# A nanobody against dephospho-CoA kinase

How do you grip a protein surface where oily side chains and exposed backbone lie right beside acidic groups? The nonpolar patches need covering, yet any polar group we bury needs a partner to replace its water. That is the problem posed by this largely helical site on dephospho-CoA kinase from the Bacteroidota/Chlorobiota group. Every structure and binding effect here is a computed prediction, not a measurement.

Our target: MGVTGGIGSGKSLVCSLFQKLDVPVLSADDIAKDLMTNDAGLRKALVRLLGSETYLPDGSLNRKVIAEKIFSAPALQKKVNALVHPKVTLEIERRMNALDGHSPYVIVEAALMYEAGLDALLDAVVVVDAEADVRIQRVMERDHTTRADVMKRMDAQWSNKRKIQEAEYVLRNDGSIRELGHNVRFLHTLFTNIAQQEPA

Our starting nanobody: EVQLVESGGGLVQTGDSLRLSCAASGSDSEIFVMAWFRQAPGKQRELVARVTLTGRTKYADFAKVRFTISRDTAKQTVYLQMSSLRPEDTAVYYCAVYVGSDRYWGQGTQVTVSS

Co-folded model of the target and the binder:
Amino acid sequence: MGVTGGIGSGKSLVCSLFQKLDVPVLSADDIAKDLMTNDAGLRKALVRLLGSETYLPDGSLNRKVIAEKIFSAPALQKKVNALVHPKVTLEIERRMNALDGHSPYVIVEAALMYEAGLDALLDAVVVVDAEADVRIQRVMERDHTTRADVMKRMDAQWSNKRKIQEAEYVLRNDGSIRELGHNVRFLHTLFTNIAQQEPA
Amino acid sequence: EVQLVESGGGLVQTGDSLRLSCAASGSDSEIFVMAWFRQAPGKQRELVARVTLTGRTKYADFAKVRFTISRDTAKQTVYLQMSSLRPEDTAVYYCAVYVGSDRYWGQGTQVTVSS
């Protein structure tokens, strides 16, 4: 199962509620960061493509330099994605396979699920949705930033309307955490039942 | 340039079986998902089944019992074994492959099931 949603929708809160129900959650963004930092082959390929300043002296990612180089060069961004995406995809599948038999289902969480084509690996997708003004306010408070900056970040993603049209499930996060908790428990029961009806 | 060549379509009778195959070539990157879609006249193209690089499958409800998808990663080939065919299975069957976020389509192979 996949979980996605636009910036400020509350995707992380939804994932934490599933974790409290003992559902494994795989973060595609965290896996990407781990691979870019720790996979020797990917490190060499990224240095070859972006230069040695891609990594700081301590070996960690130089995220500012990577962002600067990609921002001004769409062709370069495509080349970076072509190096990273296959390894993230394979690692997600490897982790899903390792979790077979330990949980009825697994959550794969990604902000850019459809944009990266990760939905193709999954049985279904849940879109976490909230009103645009609610999402903007949440991000402004969380990141200590301006409305204009949040709106720029929102424009870089698929709209929530587009994501909802593609998804099998929609989870509203405009109300109380209690209401959200009830809806997460409902989906948990549903997904557990679906998994038990799908023989190997 | 990814190129897809479908084969195995044809005219059969109700209750017959067919095996479709699709060979992919020209991909510089690993193909993570291989899929079959179908499109009947006047209808939208719909997923039949897909299989991932590690063998994870997904089937449409109409296909779960009667159809089996498989792949041979060494040959970059995907198969669709169709059993107990019905007239409503009549469609053009399309192979699709996913390389990164990009999806590539074959030209399709006609399957016609007579009553």

Numbering runs sequentially along each chain, without an antibody scheme. Each trial edits the best design so far, which we call the parent sequence.

## Trial 1: E30P+G100N+D102G

Carrying E30P+G100N+D102G, the binder is predicted to bind more strongly than the parent sequence. In CDR1, Glu30 has no lasting contact, whereas proline rests against the target's Pro86. In CDR3, Gly100 only grazes the target's Ala116, while asparagine lies against His85 and hydrogen-bonds to Thr89 and the Ala116 backbone. Binder position 102 stays unengaged, and Ser101 loses its contact.

Removing two carboxylates may also help near an acidic surface, but this trial cannot apportion the credit. All three edits go forward.

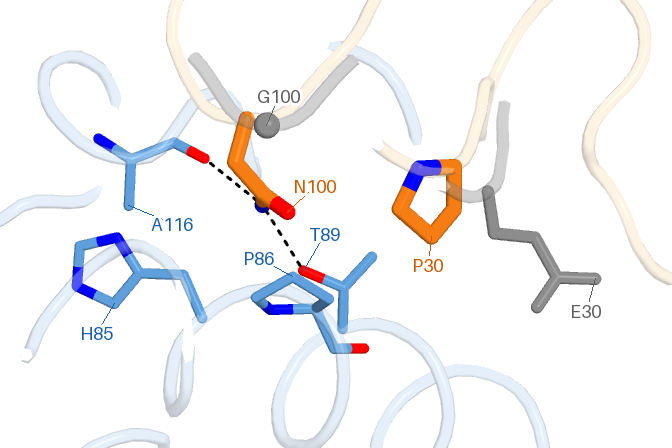
G100N and E30P by target His85, Pro86, Thr89 and Ala116, with old side chains gray, new ones orange and target residues blue. Throughout, dashed lines are the polar contacts of just the one model drawn; the discussion ignores those that don't recur across predictions.

## Trial 2: V33L

Our model estimates that V33L diminishes binding. Both side chains at this CDR1 position touch the target's Ala120. With leucine, however, the binder's Arg50 and Arg56 lose their salt bridges, although Lys58 gains one to target Asp123. Perhaps the extra bulk nudges the binder out of register. We keep valine.

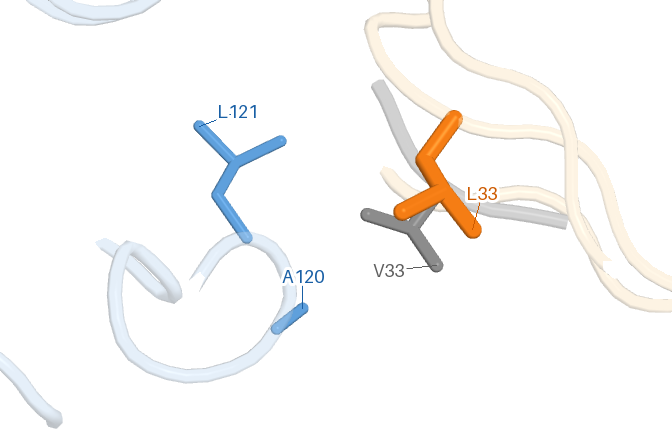
V33L beside target Ala120 and Leu121.

## Trial 3: R56Q

As long as R56Q is included, the binder is expected to fall far short of the parent sequence. Arg56, in CDR2, lies along the target's Met96, hydrogen-bonds to Asn97 and pairs with Asp100. Glutamine merely brushes Glu93 and Asn97, and the binder's Thr54 loses its backbone hydrogen bond to Glu93. Shorter and neutral, glutamine apparently cannot do arginine's job.

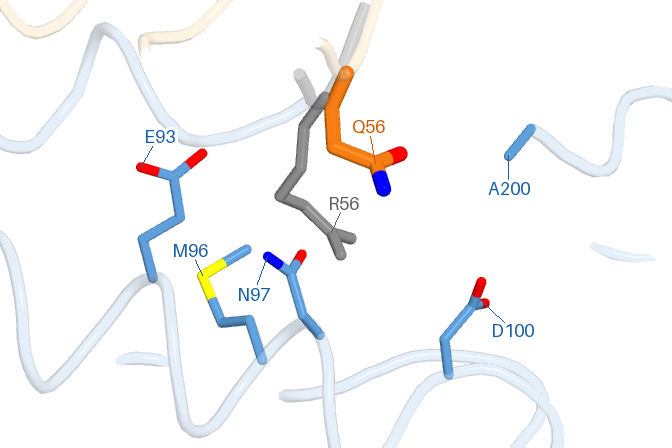
R56Q with target Glu93, Met96, Asn97, Asp100 and Ala200.

## Trial 4: R50L+T54I+Y98F

Status of R50L+T54I+Y98F: predicted affinity is sharply diminished. In CDR2, Arg50 hydrogen-bonds to the backbone of target Ala120 and Leu121 and pairs with Asp123; leucine makes no lasting contact. Isoleucine at 54 touches the target's Glu93 and Asn97 but forfeits threonine's hydrogen bonds to them. In CDR3, Phe98 meets target Ala120 just as tyrosine does. The lost polar bonds are the likely cost, though we cannot single out one edit.

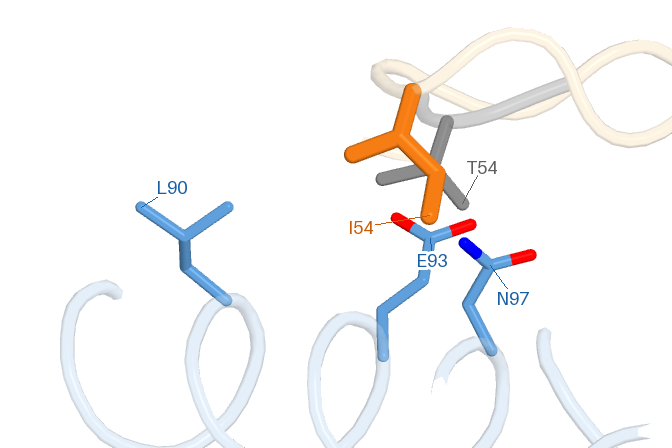
T54I near target Leu90, Glu93 and Asn97.

## Trial 5: R56S

As for R56S, the binder ends up with much worse predicted binding. No reliable docking emerges, so we cannot assign serine any contacts. Like glutamine, it lacks the reach and charge that presumably let arginine span the target's Met96, Asn97 and Asp100. Arg56 stays.

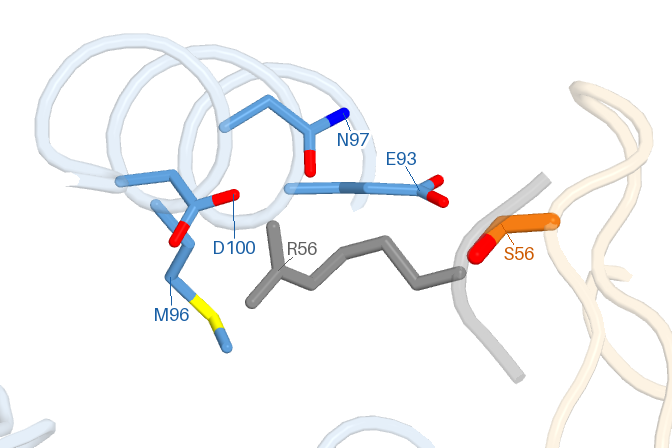
R56S with target Glu93, Met96, Asn97 and Asp100.

## Trial 6: T52I+Y98K+N100E

Bottom line on T52I+Y98K+N100E: far poorer predicted binding. The placement is too uncertain to read new contacts. In the parent sequence, CDR2's Thr52 hydrogen-bonds to target Glu93, which isoleucine's side chain cannot do. The other edits put charges where Tyr98 covers target Ala120 and where Asn100 bonds to Thr89 and the Ala116 backbone. Any of the three could be responsible.

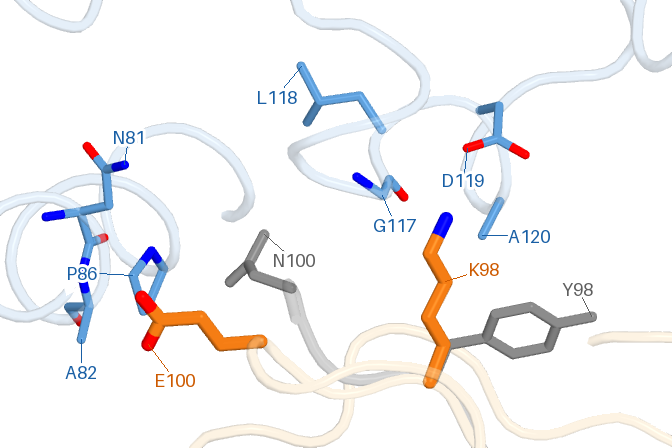
N100E and Y98K overlaid on the parent's pose, near target Asn81, Ala82, Pro86 and Gly117 through Ala120.

## Trial 7: L53Q

Carrying L53Q, the binder is expected to hold the target more tightly than the parent sequence does. Leu53, in CDR2, hardly reaches the target's Leu90 and Glu93. Glutamine settles against Leu90 and hydrogen-bonds to Glu93, so a carbon stem with a polar tip seems to suit this mixed spot. The gain comes despite losing the salt bridge from binder Arg50 and the backbone hydrogen bond from Thr54. Gln53 joins the parent sequence.

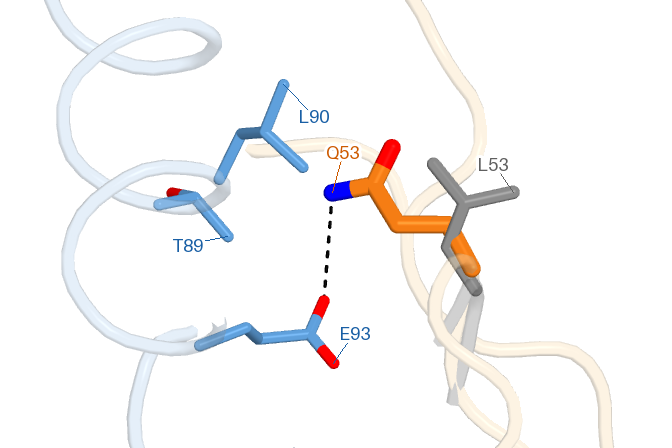
L53Q beside target Thr89, Leu90 and Glu93.

## Trial 8: R50Y+T54D+Y98H

Our model estimates that R50Y+T54D+Y98H greatly diminishes binding. It finds no convincing arrangement for the complex. Tyrosine is unlikely to reproduce Arg50's bonds to the backbone of target Ala120 and Leu121. Aspartate puts a negative charge where Thr54 bonds to the target's acidic Glu93, and histidine offers Ala120 a smaller, more polar ring. These remain suspects, since the edits arrive together.

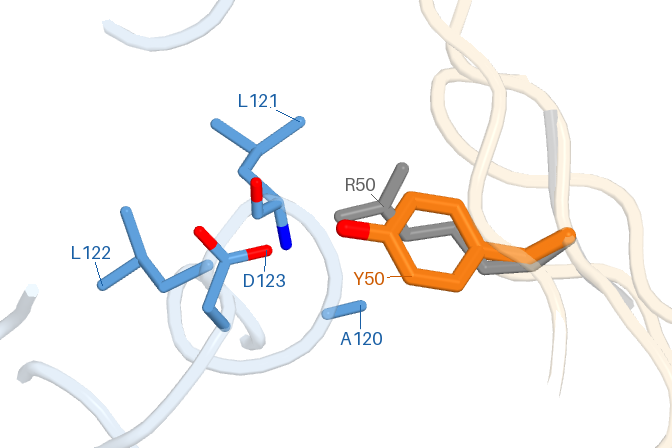
R50Y overlaid on the parent's pose, by target Ala120, Leu121, Leu122 and Asp123.

## Trial 9: S101G

As long as S101G is included, the binder should track the parent sequence closely in predicted affinity. Neither residue at this CDR3 position holds on to the target. Elsewhere, the binder's Phe32 and Arg50 gain contacts while Gln53 and Asn100 lose hydrogen bonds, changes that may cancel. We keep serine.

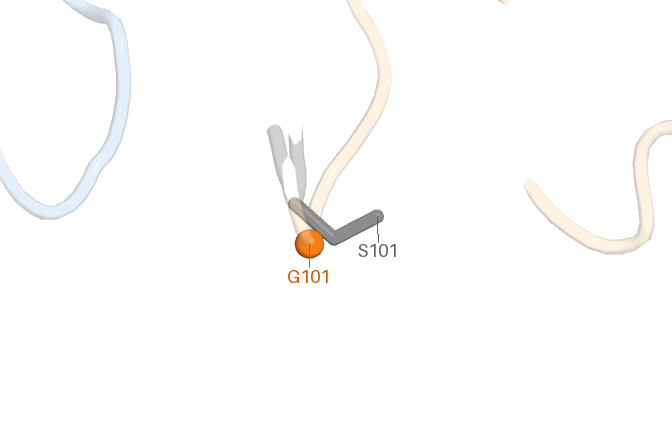
S101G, with no target residue close enough to draw.

## Trial 10: P30A

Status of P30A: predicted affinity is lower than that of the parent sequence. The binder's Pro30 rests on the target's Pro86, and alanine gives up that contact. This isolates one position from our first trial and suggests that proline contributes, through ring-to-ring packing or by stiffening CDR1. Proline stays.

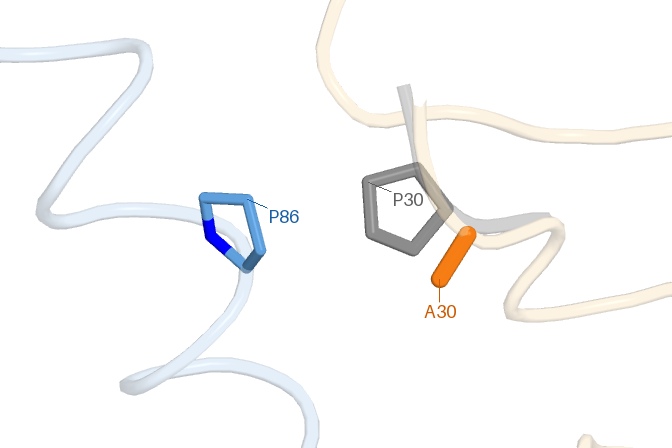
P30A opposite target Pro86.

## Trial 11: T54P

As for T54P, the binder ends up binding far worse in the prediction, with no dependable bound structure. Thr54 hydrogen-bonds to the target's Glu93 and Asn97. Proline has neither a hydroxyl nor a backbone NH, and it may distort CDR2. The earlier isoleucine and aspartate variants also fit a need for threonine, though both carry other edits.

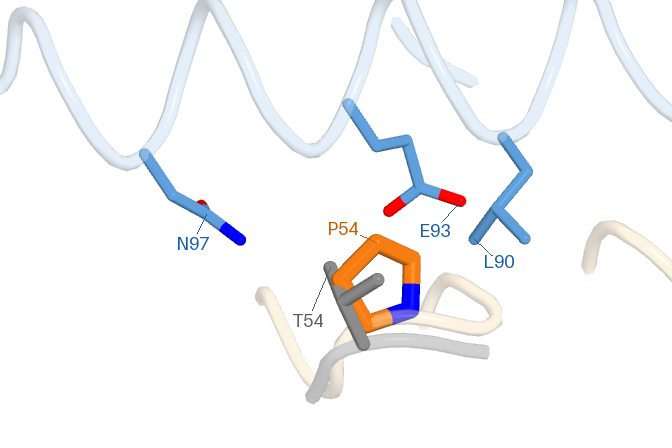
T54P overlaid on the parent's pose, near target Leu90, Glu93 and Asn97.

## Trial 12: F32Y

Bottom line on F32Y: improved predicted binding. In CDR1, Phe32 sits against the target's Thr89, Gly117 and Leu121. Tyrosine keeps all of that, adds His85 and hydrogen-bonds to the Gly117 backbone. The likely lesson is that a hydroxyl pays when the ring already fits and a partner is waiting.

The binder's Arg50 also regains its bonds to target Asp123 and the Leu122 backbone. Asn100 picks up target Ala82, though both it and Gln53 lose hydrogen bonds. We carry Tyr32 forward.

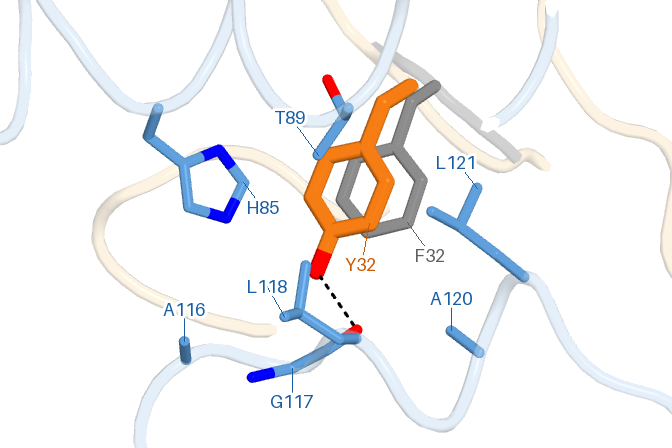
F32Y among target His85, Thr89, Ala116, Gly117, Leu118, Ala120 and Leu121.

## Trial 13: S101G

Carrying S101G, now alongside Tyr32, the binder is probably no different in predicted strength from the parent sequence. Where serine has no lasting contact, glycine makes a backbone hydrogen bond to the target's His85. The binder's Asn100 loses its packing on that same histidine, so the exchange may be even. Serine remains.

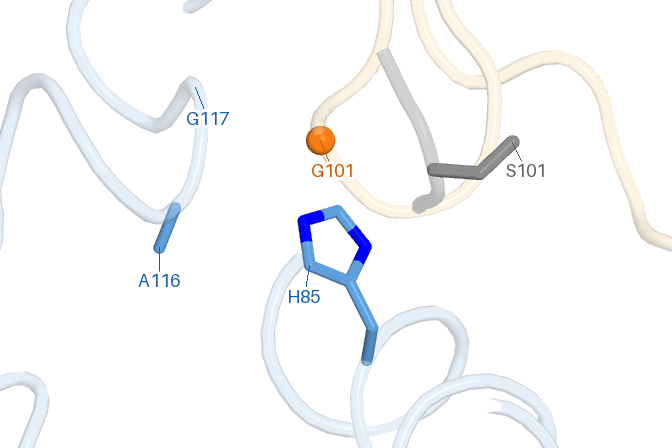
S101G near target His85, Ala116 and Gly117, with the parent overlaid on the variant's pose.

## Trial 14: Y32H+R50Y+Y98F

Our model estimates that Y32H+R50Y+Y98F severely weakens binding. The nanobody also docks differently. Binder residues 32, 50 and 98 leave the patch around target Ala120 and Leu121: His32 meets Val170, Tyr50 meets Leu190, and Phe98 meets Asn183, Phe186 and Leu187. Losing the bonds from Tyr32 and Arg50 to the target backbone plausibly unseats it, but no single edit can be blamed.

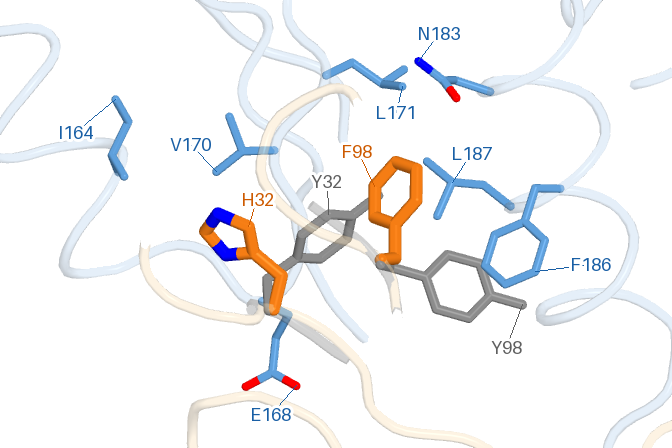
Y32H and Y98F near target Ile164, Glu168, Val170, Leu171, Asn183, Phe186 and Leu187, with the parent overlaid on the variant's pose.

## Trial 15: R50S

As long as R50S is included, the binder is predicted to underperform the parent sequence badly. No trustworthy pose emerges. Arg50 bonds to the backbone of target Ala120, Leu121 and Leu122, lies against Leu121 and pairs with Asp123. Serine is presumably too short to reach them. Here we see position 50 changed alone, and the result agrees with the leucine and tyrosine variants.

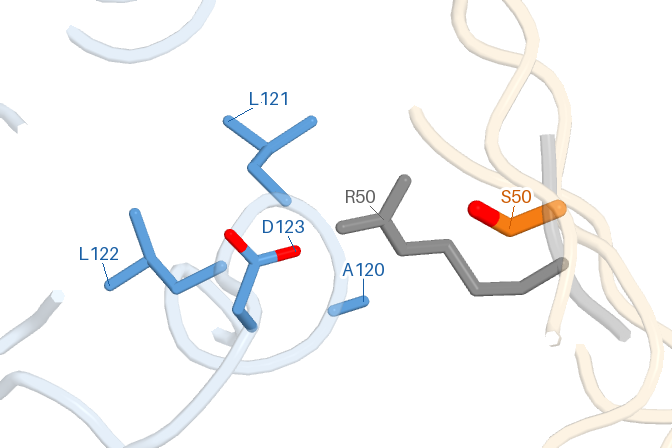
R50S beside target Ala120, Leu121, Leu122 and Asp123.

## What this target wants

The best design overall carries E30P+F32Y+L53Q+G100N+D102G. It is predicted to bind far better than the start, with a confidently modelled interface.

Its sequence: EVQLVESGGGLVQTGDSLRLSCAASGSDSPIYVMAWFRQAPGKQRELVARVTQTGRTKYADFAKVRFTISRDTAKQTVYLQMSSLRPEDTAVYYCAVYVNSGRYWGQGTQVTVSS

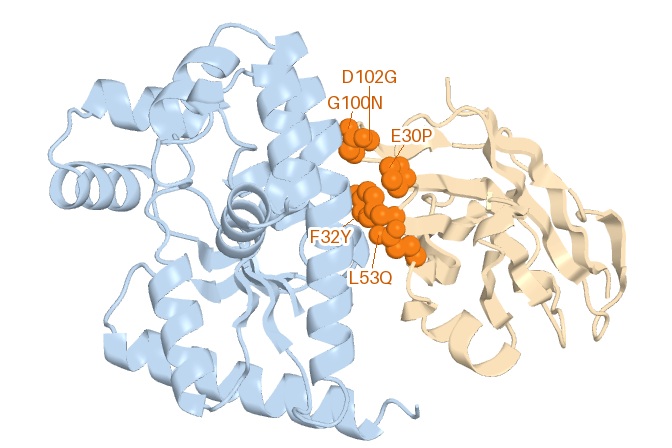
The final complex, with the target pale blue, the binder pale orange and side chains that differ from the start as orange spheres.

The predictions favor long, positive side chains at two CDR2 positions: Arg50 for the target's Ala120-to-Asp123 stretch, and Arg56 for Met96, Asn97 and Asp100. Between them, they favor the small hydroxyl of Thr54 facing target Glu93 and Asn97, and glutamine at 53 against Leu90. The binder's Thr52 also bonds to Glu93, while Lys58 and Lys64 pair with target Glu168 and Glu198, though none of these three is edited alone.

In CDR1, the predictions favor proline at 30 against target Pro86, compact valine at 33 against Ala120, and tyrosine at 32 to cover Leu121 while bonding to the Gly117 backbone. In CDR3, Tyr98 covers target Ala120 and Asn100 contacts Asn81, Ala82 and His85, but their separate contributions are unresolved. Position 101 accepts serine or glycine.

The predictions disfavor shortening or neutralizing either arginine, enlarging Val33 to leucine, trimming Pro30 to alanine and putting proline at 54. They reward covering this site's nonpolar patches while giving its acids and exposed backbone polar partners.